Student: The target is an antibiotic biosynthesis monooxygenase from Euryarchaeota. Its sequence is: MAIMRLWHGRIPREKGDAYERFLIERAVLDYSSVGGLLKLYFTRRDEDNETHFLLVTIWDSWESIKKFAGENPELAKYYLEDDKFLLEKEKYVQHYEIFYER

The starting design is an 83-residue minibinder: NSKDKEKIEAIKRMVYEEQIEIFRNLVKYMLKKNSEEEAREKLKEIFRRFMKKQAKNRGVEDPSELLEFADELLEQLLKEVLQ

This is the structural model for those sequences.
């Protein structure tokens, strides 16, 4: 059963484009490199003072997610570079089992 | 060496069987955001970094063939996307 993993981050509005480029150049292939990734949707929403990123990934199993995220997959993973972008480092990510798709 | 050859073949197979669409979409993204020349330069480094990481993770001692594969894959995908 496929599993959706949701990572959320808040960035100052003026840094949104730079963080998008960082995610493309580093994170897209890092997520893909562990195997079991079915879909990846890196998304953003701009507000007046902040840009919100939602990284949506769909995995074939918890085993695959643990290869990416370690033995405690509920914990968020961060790059060192995230410290110069993120307004907050959320401790946890959310997972949802996919029970229907088309 | 023969162990490296098997590991290299496995990496190439994984890329084509599991990862190819992600590489293609990166090419599309970079061409949308950059000139063809700039996109090629950025993508070359990105593709090569991925292959170096795969080589390290699997214990490939000489990644040269994988770096050549990265460059060839990039040119293949650029042709596909630009046509």
């Amino acid at each position: 059963m496929a599993i959706m993993r949701l990572w959320h981050g808040r960035i100052p509005r003026e840094k949104g484009d730079a963080y998008e480029r960082f995610l493309i150049e580093r994170a897209v292939l890092d997520y893909s490199s562990v195997g079991g990734l079915l879909k990846l949707y890196f998304t953003r929403r701009d507000e007046d003072n902040e840009t919100h990123f939602l990284l949506v990934t769909i995995w074939d199993s918890w085993e695959s997610i643990k290869k990416f995220a370690g033995e405690n997959p509920e914990l968020a993973k961060y790059y060192l570079e995230d410290d110069k972008f993120l307004l907050e480092k959320e401790k946890y990510v959310q997972h949802y089992e996919i029970f229907y798709e088309r | 060496n023969s162990k490296d050859k098997e590991k290299i073949e496995a990496i190439k197979r994984m890329v084509y069987e599991e990862q190819i669409e992600i590489f293609r979409n990166l090419v599309k993204y970079m061409l949308k955001k950059n000139s063809e020349e700039e996109a090629r330069e950025k993508l070359k480094e990105i593709f090569r970094r991925f292959m170096k990481k795969q080589a390290k993770n699997r214990g490939v001692e000489d990644p040269s063939e994988l770096l050549e594969f990265a460059d060839e894959l990039l040119e293949q995908l650029l042709k596909e996307v630009l046509q």

Where does it sit?

Tutor: Its first two helices lie against a helical stretch of the target, from about Glu20 to Ser33, which leads into a loop. The site mixes acidic side chains with the hydrophobic Ile24, Val28 and Leu29. All structures and binding effects here are computed, and none is measured. Each trial changes one binder residue in the best design so far, called the template.

Student: Does changing arginine 49 to lysine gain or lose affinity?

Tutor: Neither; predicted affinity is about the same, so the template stays. On the binder's second helix, Arg49 hydrogen-bonds to the backbone of target Glu25 but lies near the like charge of target Arg26. Lysine makes no lasting contact, so a lost bond and a relieved repulsion may cancel.

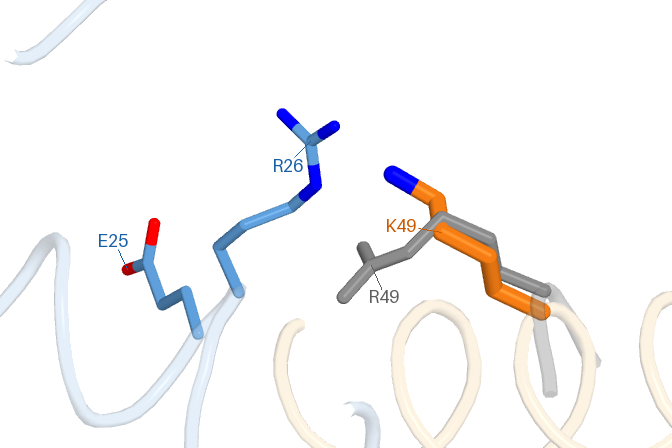
Arginine 49 to lysine near target Glu25 and Arg26, with the old side chain gray, the new one orange and target residues blue. In every panel, a dashed line is a polar contact in that particular model; the discussion ignores those that don't recur across predictions.

Student: Is tyrosine 29 to phenylalanine a gain-of-affinity change?

Tutor: No, it reduces predicted affinity. On the binder's first helix, Tyr29 rests against target Ile24 and hydrogen-bonds to target Glu20. Phenylalanine keeps the ring without the hydroxyl, which suggests that the bond matters, though the variant cannot be placed reliably on the target.

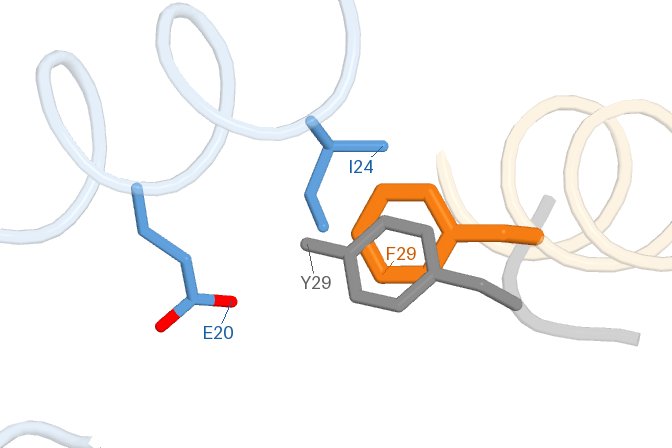
Tyrosine 29 to phenylalanine, with target Glu20 and Ile24.

Student: Would lysine 42 to isoleucine mature affinity?

Tutor: No, predicted affinity stays flat. Lys42, on the binder's second helix, only grazes target Glu25. Isoleucine packs against that glutamate, and binder Ile46 gains contact with target Leu29, but the added packing brings no evident benefit.

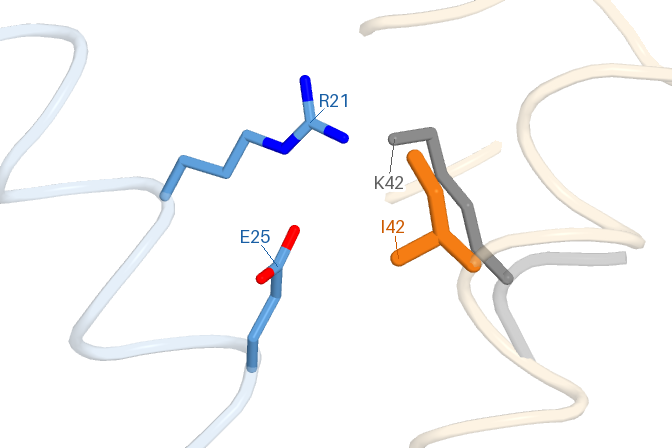
Lysine 42 to isoleucine, with target Arg21 and Glu25.

Student: If tyrosine 29 to methionine were the only difference from the template, would binding remain the same?

Tutor: No, it is predicted to decrease. Methionine offers neither a hydroxyl for target Glu20 nor a flat ring for target Ile24. Its own contacts are uncertain, but together with phenylalanine it suggests that hydrophobicity alone is insufficient here.

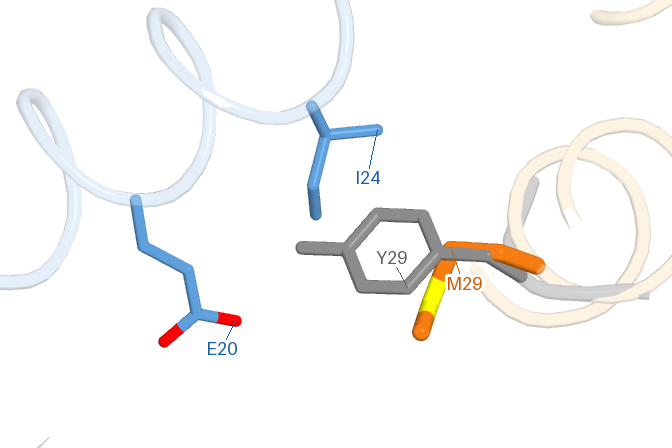
Tyrosine 29 to methionine, with target Glu20 and Ile24.

Student: Does methionine 30 to leucine favor or disfavor binding?

Tutor: It is predicted to do neither. Met30, on the binder's first helix, brushes target Ile24 and Glu25, while leucine has no persistent contact. Those light touches appear dispensable.

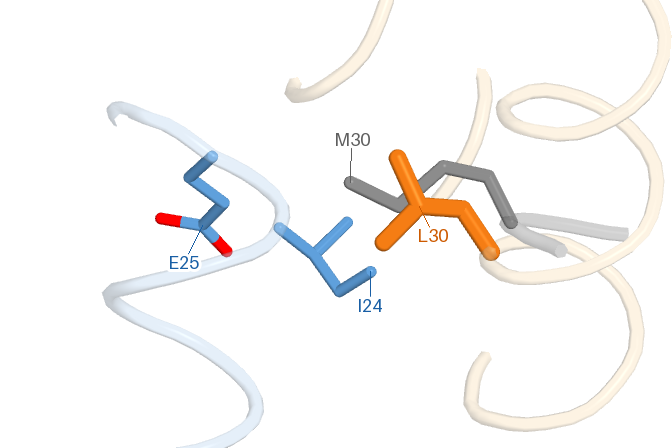
Methionine 30 to leucine, with target Ile24 and Glu25.

Student: Tell me whether phenylalanine 23 to tryptophan gains or loses affinity.

Tutor: Neither; modelled affinity is essentially unchanged. Phe23, on the binder's first helix, lies against target Leu29. The larger tryptophan only skims that leucine, but binder Phe47 now meets it, perhaps compensating.

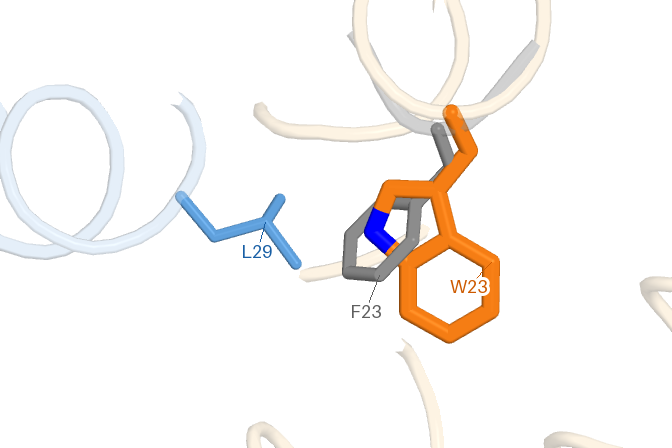
Phenylalanine 23 to tryptophan, with target Leu29.

Student: Does leucine 26 to alanine bring a gain in affinity?

Tutor: No, computed affinity falls. From the binder's first helix, Leu26 nestles against target Val28 and Leu29. Alanine is probably too short to cover this hydrophobic patch, although there is no dependable model of the complex to confirm that.

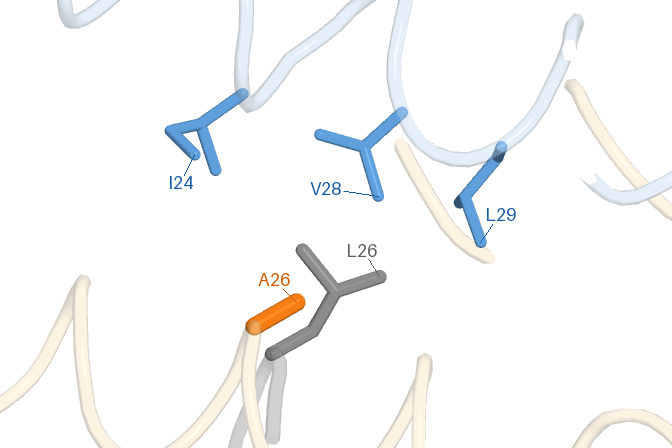
Leucine 26 to alanine, with target Ile24, Val28 and Leu29.

Student: Would leucine 26 to arginine count as affinity-maturing?

Tutor: No, it erodes predicted affinity severely. The binder's placement is again uncertain. Arginine has length to spare, but it would bring a charge to where leucine covers target Val28 and Leu29. Stripping water from an unpaired charge is costly, which may be why it fares worse than alanine.

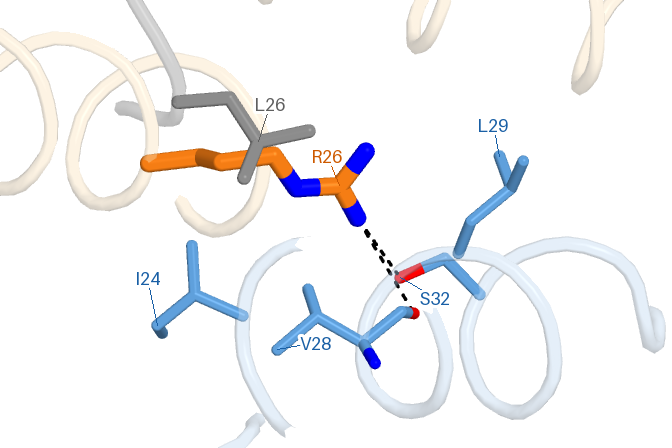
Leucine 26 to arginine, with target Ile24, Val28, Leu29 and Ser32.

Student: With methionine 30 to histidine as the only change, would binding stay the same?

Tutor: No, it is expected to weaken. Histidine packs against target Ile24, which methionine merely brushes, so the contacts alone don't explain the loss. Since leucine is tolerated, a polar ring may be a poor fit beside this hydrophobic residue.

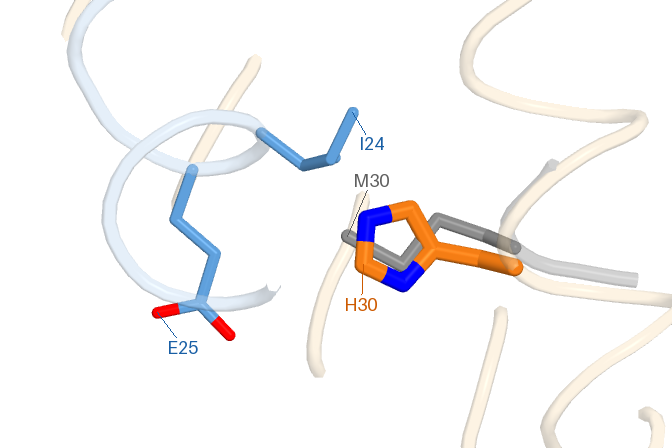
Methionine 30 to histidine, with target Ile24 and Glu25.

Student: Comment on whether glutamine 19 to arginine favors or disfavors binding.

Tutor: It strongly favors predicted binding, and this variant becomes the template. Gln19, on the binder's first helix, packs against target Ser32 and hydrogen-bonds to its backbone. Arginine keeps both contacts and adds bonds to the backbone of target Val34 and Leu37 in the loop. Its long side chain ends in several hydrogen-bond donors, which probably suit the loop's carbonyl oxygens. Binder Ile46 also gains packing with target Leu29, and binder Lys53 with target Asp30.

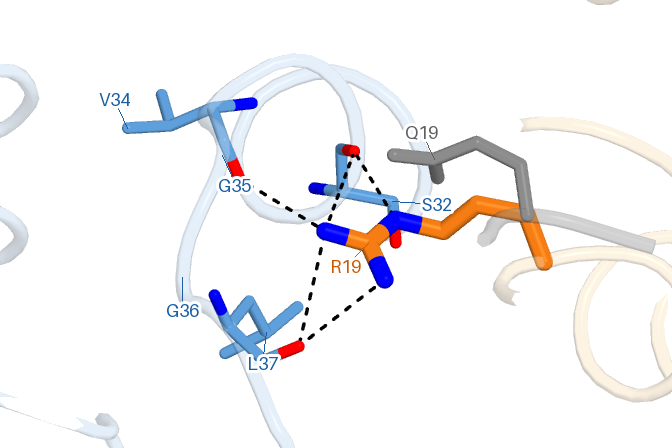
Glutamine 19 to arginine, with target Ser32, Val34, Gly35, Gly36 and Leu37.

Student: Does phenylalanine 23 to tyrosine gain or lose affinity against this template?

Tutor: It loses a great deal of predicted affinity. Both rings lie against target Leu29. Elsewhere, binder Lys33 gains a salt bridge to target Glu20, and binder Lys53 loses its packing with target Asp30. These shifts don't readily explain so large a drop; possibly the added hydroxyl is buried without a partner.

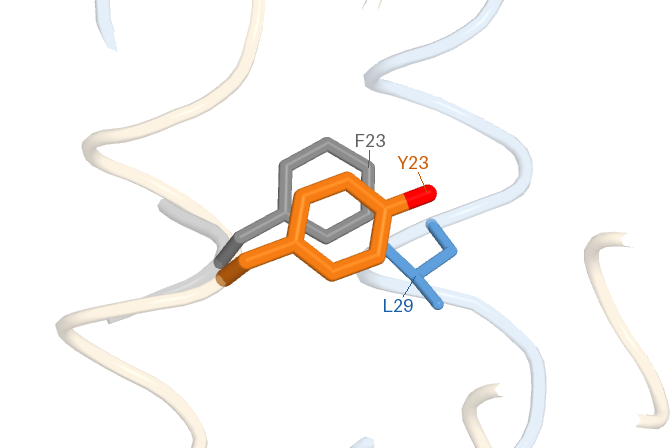
Phenylalanine 23 to tyrosine, with target Leu29.

Student: Is lysine 42 to arginine a gain-of-affinity change?

Tutor: No, predicted affinity is about the same. In this template, binder Lys42 forms a salt bridge with target Glu25. Arginine preserves it but approaches the positive target Arg21, while binder Lys53 stops packing against target Asp30. Either positive side chain seems to serve.

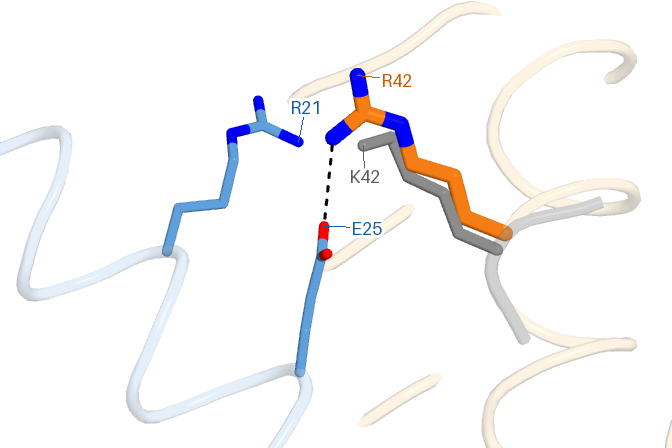
Lysine 42 to arginine, with target Arg21 and Glu25.

Student: Would isoleucine 22 to valine mature affinity?

Tutor: No, computed affinity stays level. From the binder's first helix, either side chain makes only glancing contact with target Val28, Leu29 and Ser32, so removing one carbon apparently matters little. Binder Phe50 loses contact with target Ser32 at no evident cost.

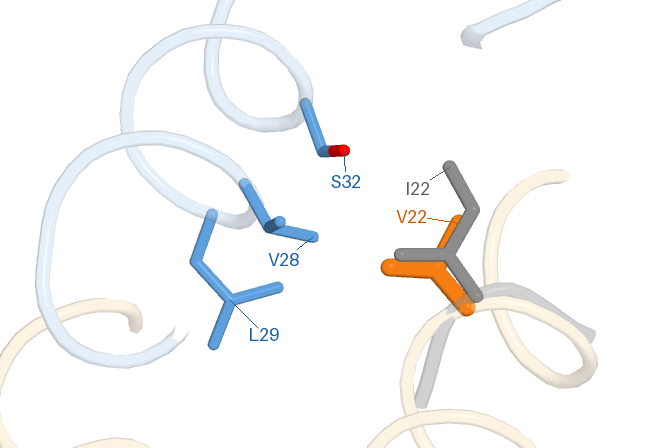
Isoleucine 22 to valine, with target Val28, Leu29 and Ser32.

Student: If glutamate 41 to lysine were the sole difference, would binding remain the same?

Tutor: Yes, it is predicted to stay much the same, though binder Lys53 loses contact with target Ser33. Neither side chain at this second-helix position engages the target steadily, which may be why reversing the charge has so little effect.

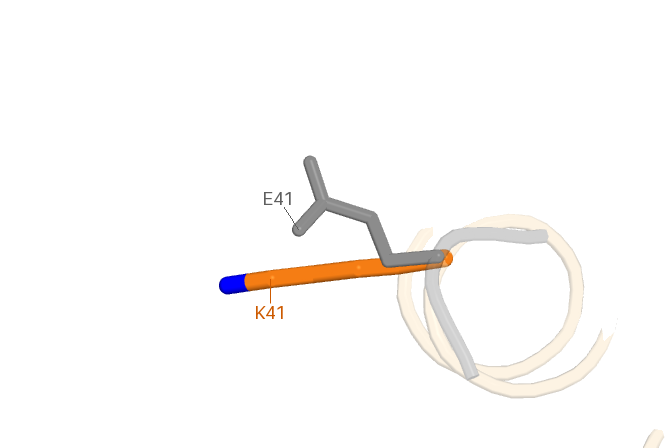
Glutamate 41 to lysine, with no target residue close enough to draw.

Student: Does phenylalanine 23 to leucine favor or disfavor binding?

Tutor: Neither, in the prediction. Leucine still packs against target Leu29, suggesting that a ring is unnecessary. Binder Asn57 gains a hydrogen bond to the backbone of target Ser33, while binder Leu26 loses contact with target Val28.

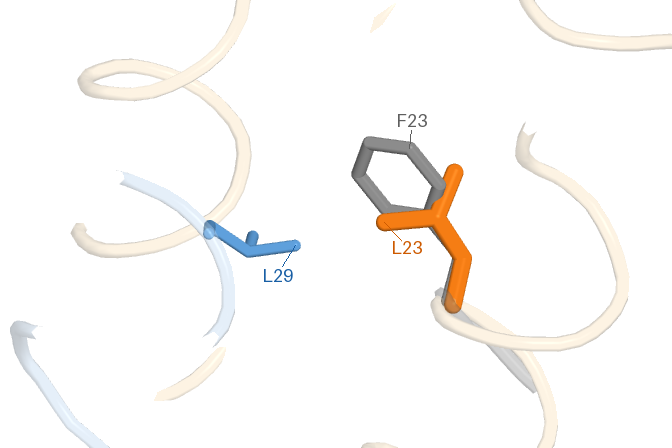
Phenylalanine 23 to leucine, with target Leu29.

Student: Tell me whether arginine 49 to tyrosine gains or loses affinity.

Tutor: It loses predicted affinity. In this template, binder Arg49 lies against target Arg26 despite their like charges, and forms a salt bridge with target Asp30. Tyrosine instead hydrogen-bonds to that aspartate and packs against target Leu29. Meanwhile, binder Phe23 and Leu26 lose their contacts with that leucine, and binder Lys42 loses its bridge to target Glu25. Lysine is tolerated in the earlier template without lasting contacts, so the harm may come from the ring displacing its neighbors, or from losing positive charge.

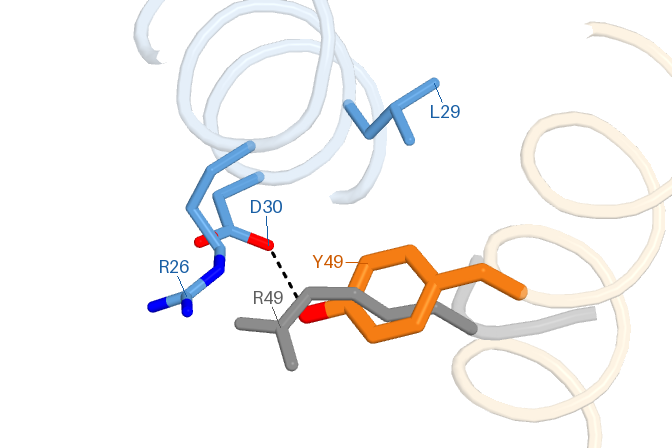
Arginine 49 to tyrosine, with target Arg26, Leu29 and Asp30.

Student: Does isoleucine 46 to methionine bring a gain in affinity?

Tutor: Yes, predicted affinity improves, and the change joins Arg19 in the template. Ile46, on the binder's second helix, contacts target Glu25 and Leu29, whereas methionine contacts target Ile24 and Glu25. Its longer, unbranched side chain may settle more easily against the isoleucine and the nonpolar stem of the glutamate.

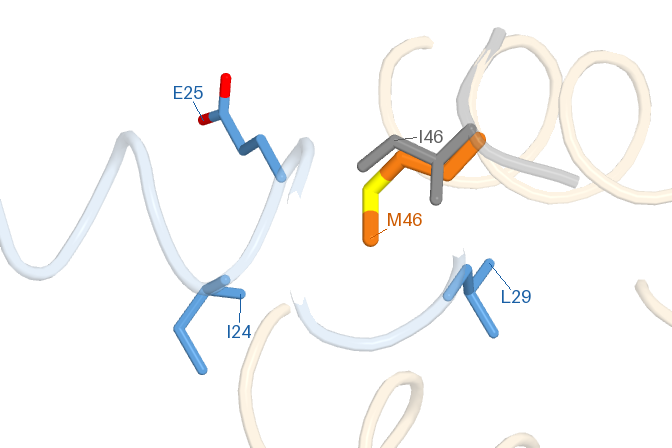
Isoleucine 46 to methionine, with target Ile24, Glu25 and Leu29.

Student: Would leucine 78 to methionine be affinity-maturing?

Tutor: No, modelled affinity stays flat. This position is on the binder's third helix, where neither side chain keeps contact with the target.

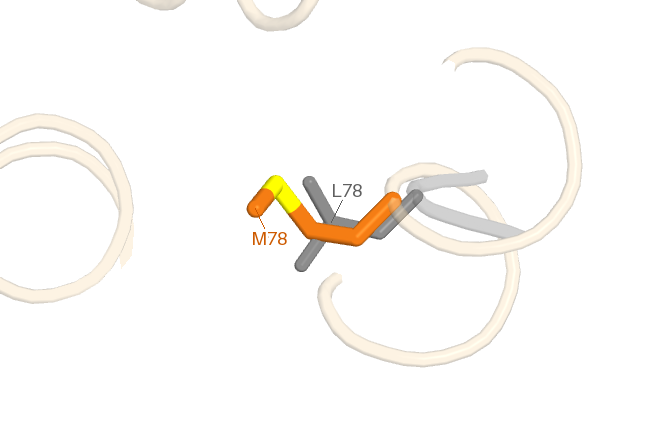
Leucine 78 to methionine, with no target residue close enough to draw.

Student: Which design is best overall?

Tutor: The one carrying just glutamine 19 to arginine and isoleucine 46 to methionine. It is predicted to bind far better than the start, and its interface is modelled with confidence. Its sequence is: NSKDKEKIEAIKRMVYEERIEIFRNLVKYMLKKNSEEEAREKLKEMFRRFMKKQAKNRGVEDPSELLEFADELLEQLLKEVLQ

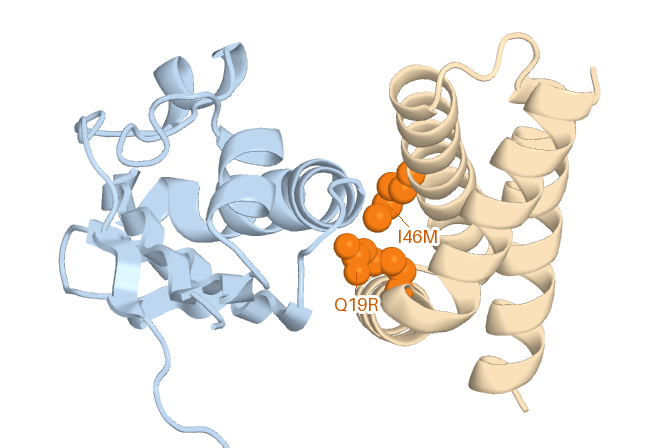
The final complex, with the target pale blue, the binder pale orange and the changed side chains, Arg19 and Met46, as orange spheres.

Student: What does this target want from a binder?

Tutor: The predictions favor a hydrophobic center with well-placed polar groups around it. Binder Leu26 covers target Val28 and Leu29, with binder Phe23 and Phe50 also meeting that leucine, and the binder's flexible Met46 reaches target Ile24. At one end, binder Arg19 bonds to the backbone of the target's loop. At the other, binder Tyr29 supplies a ring for target Ile24 and a hydroxyl for target Glu20. Positive side chains at binder positions 42 and 49 pair with target Glu25 and Asp30, though isoleucine does as well at 42 in the starting design. Binder Lys53 contacts target Asp30, and binder Gln54 bonds to the backbone of target Ser33, but no trial tests these two positions or binder Phe50.

On the binder, the predictions argue against alanine or arginine at 26, phenylalanine or methionine at 29, histidine at 30, and tyrosine at 23 or 49. They favor keeping a sizable hydrophobic side chain at 23, where leucine and tryptophan also serve, and preserving Arg19, Leu26, Tyr29 and Met46.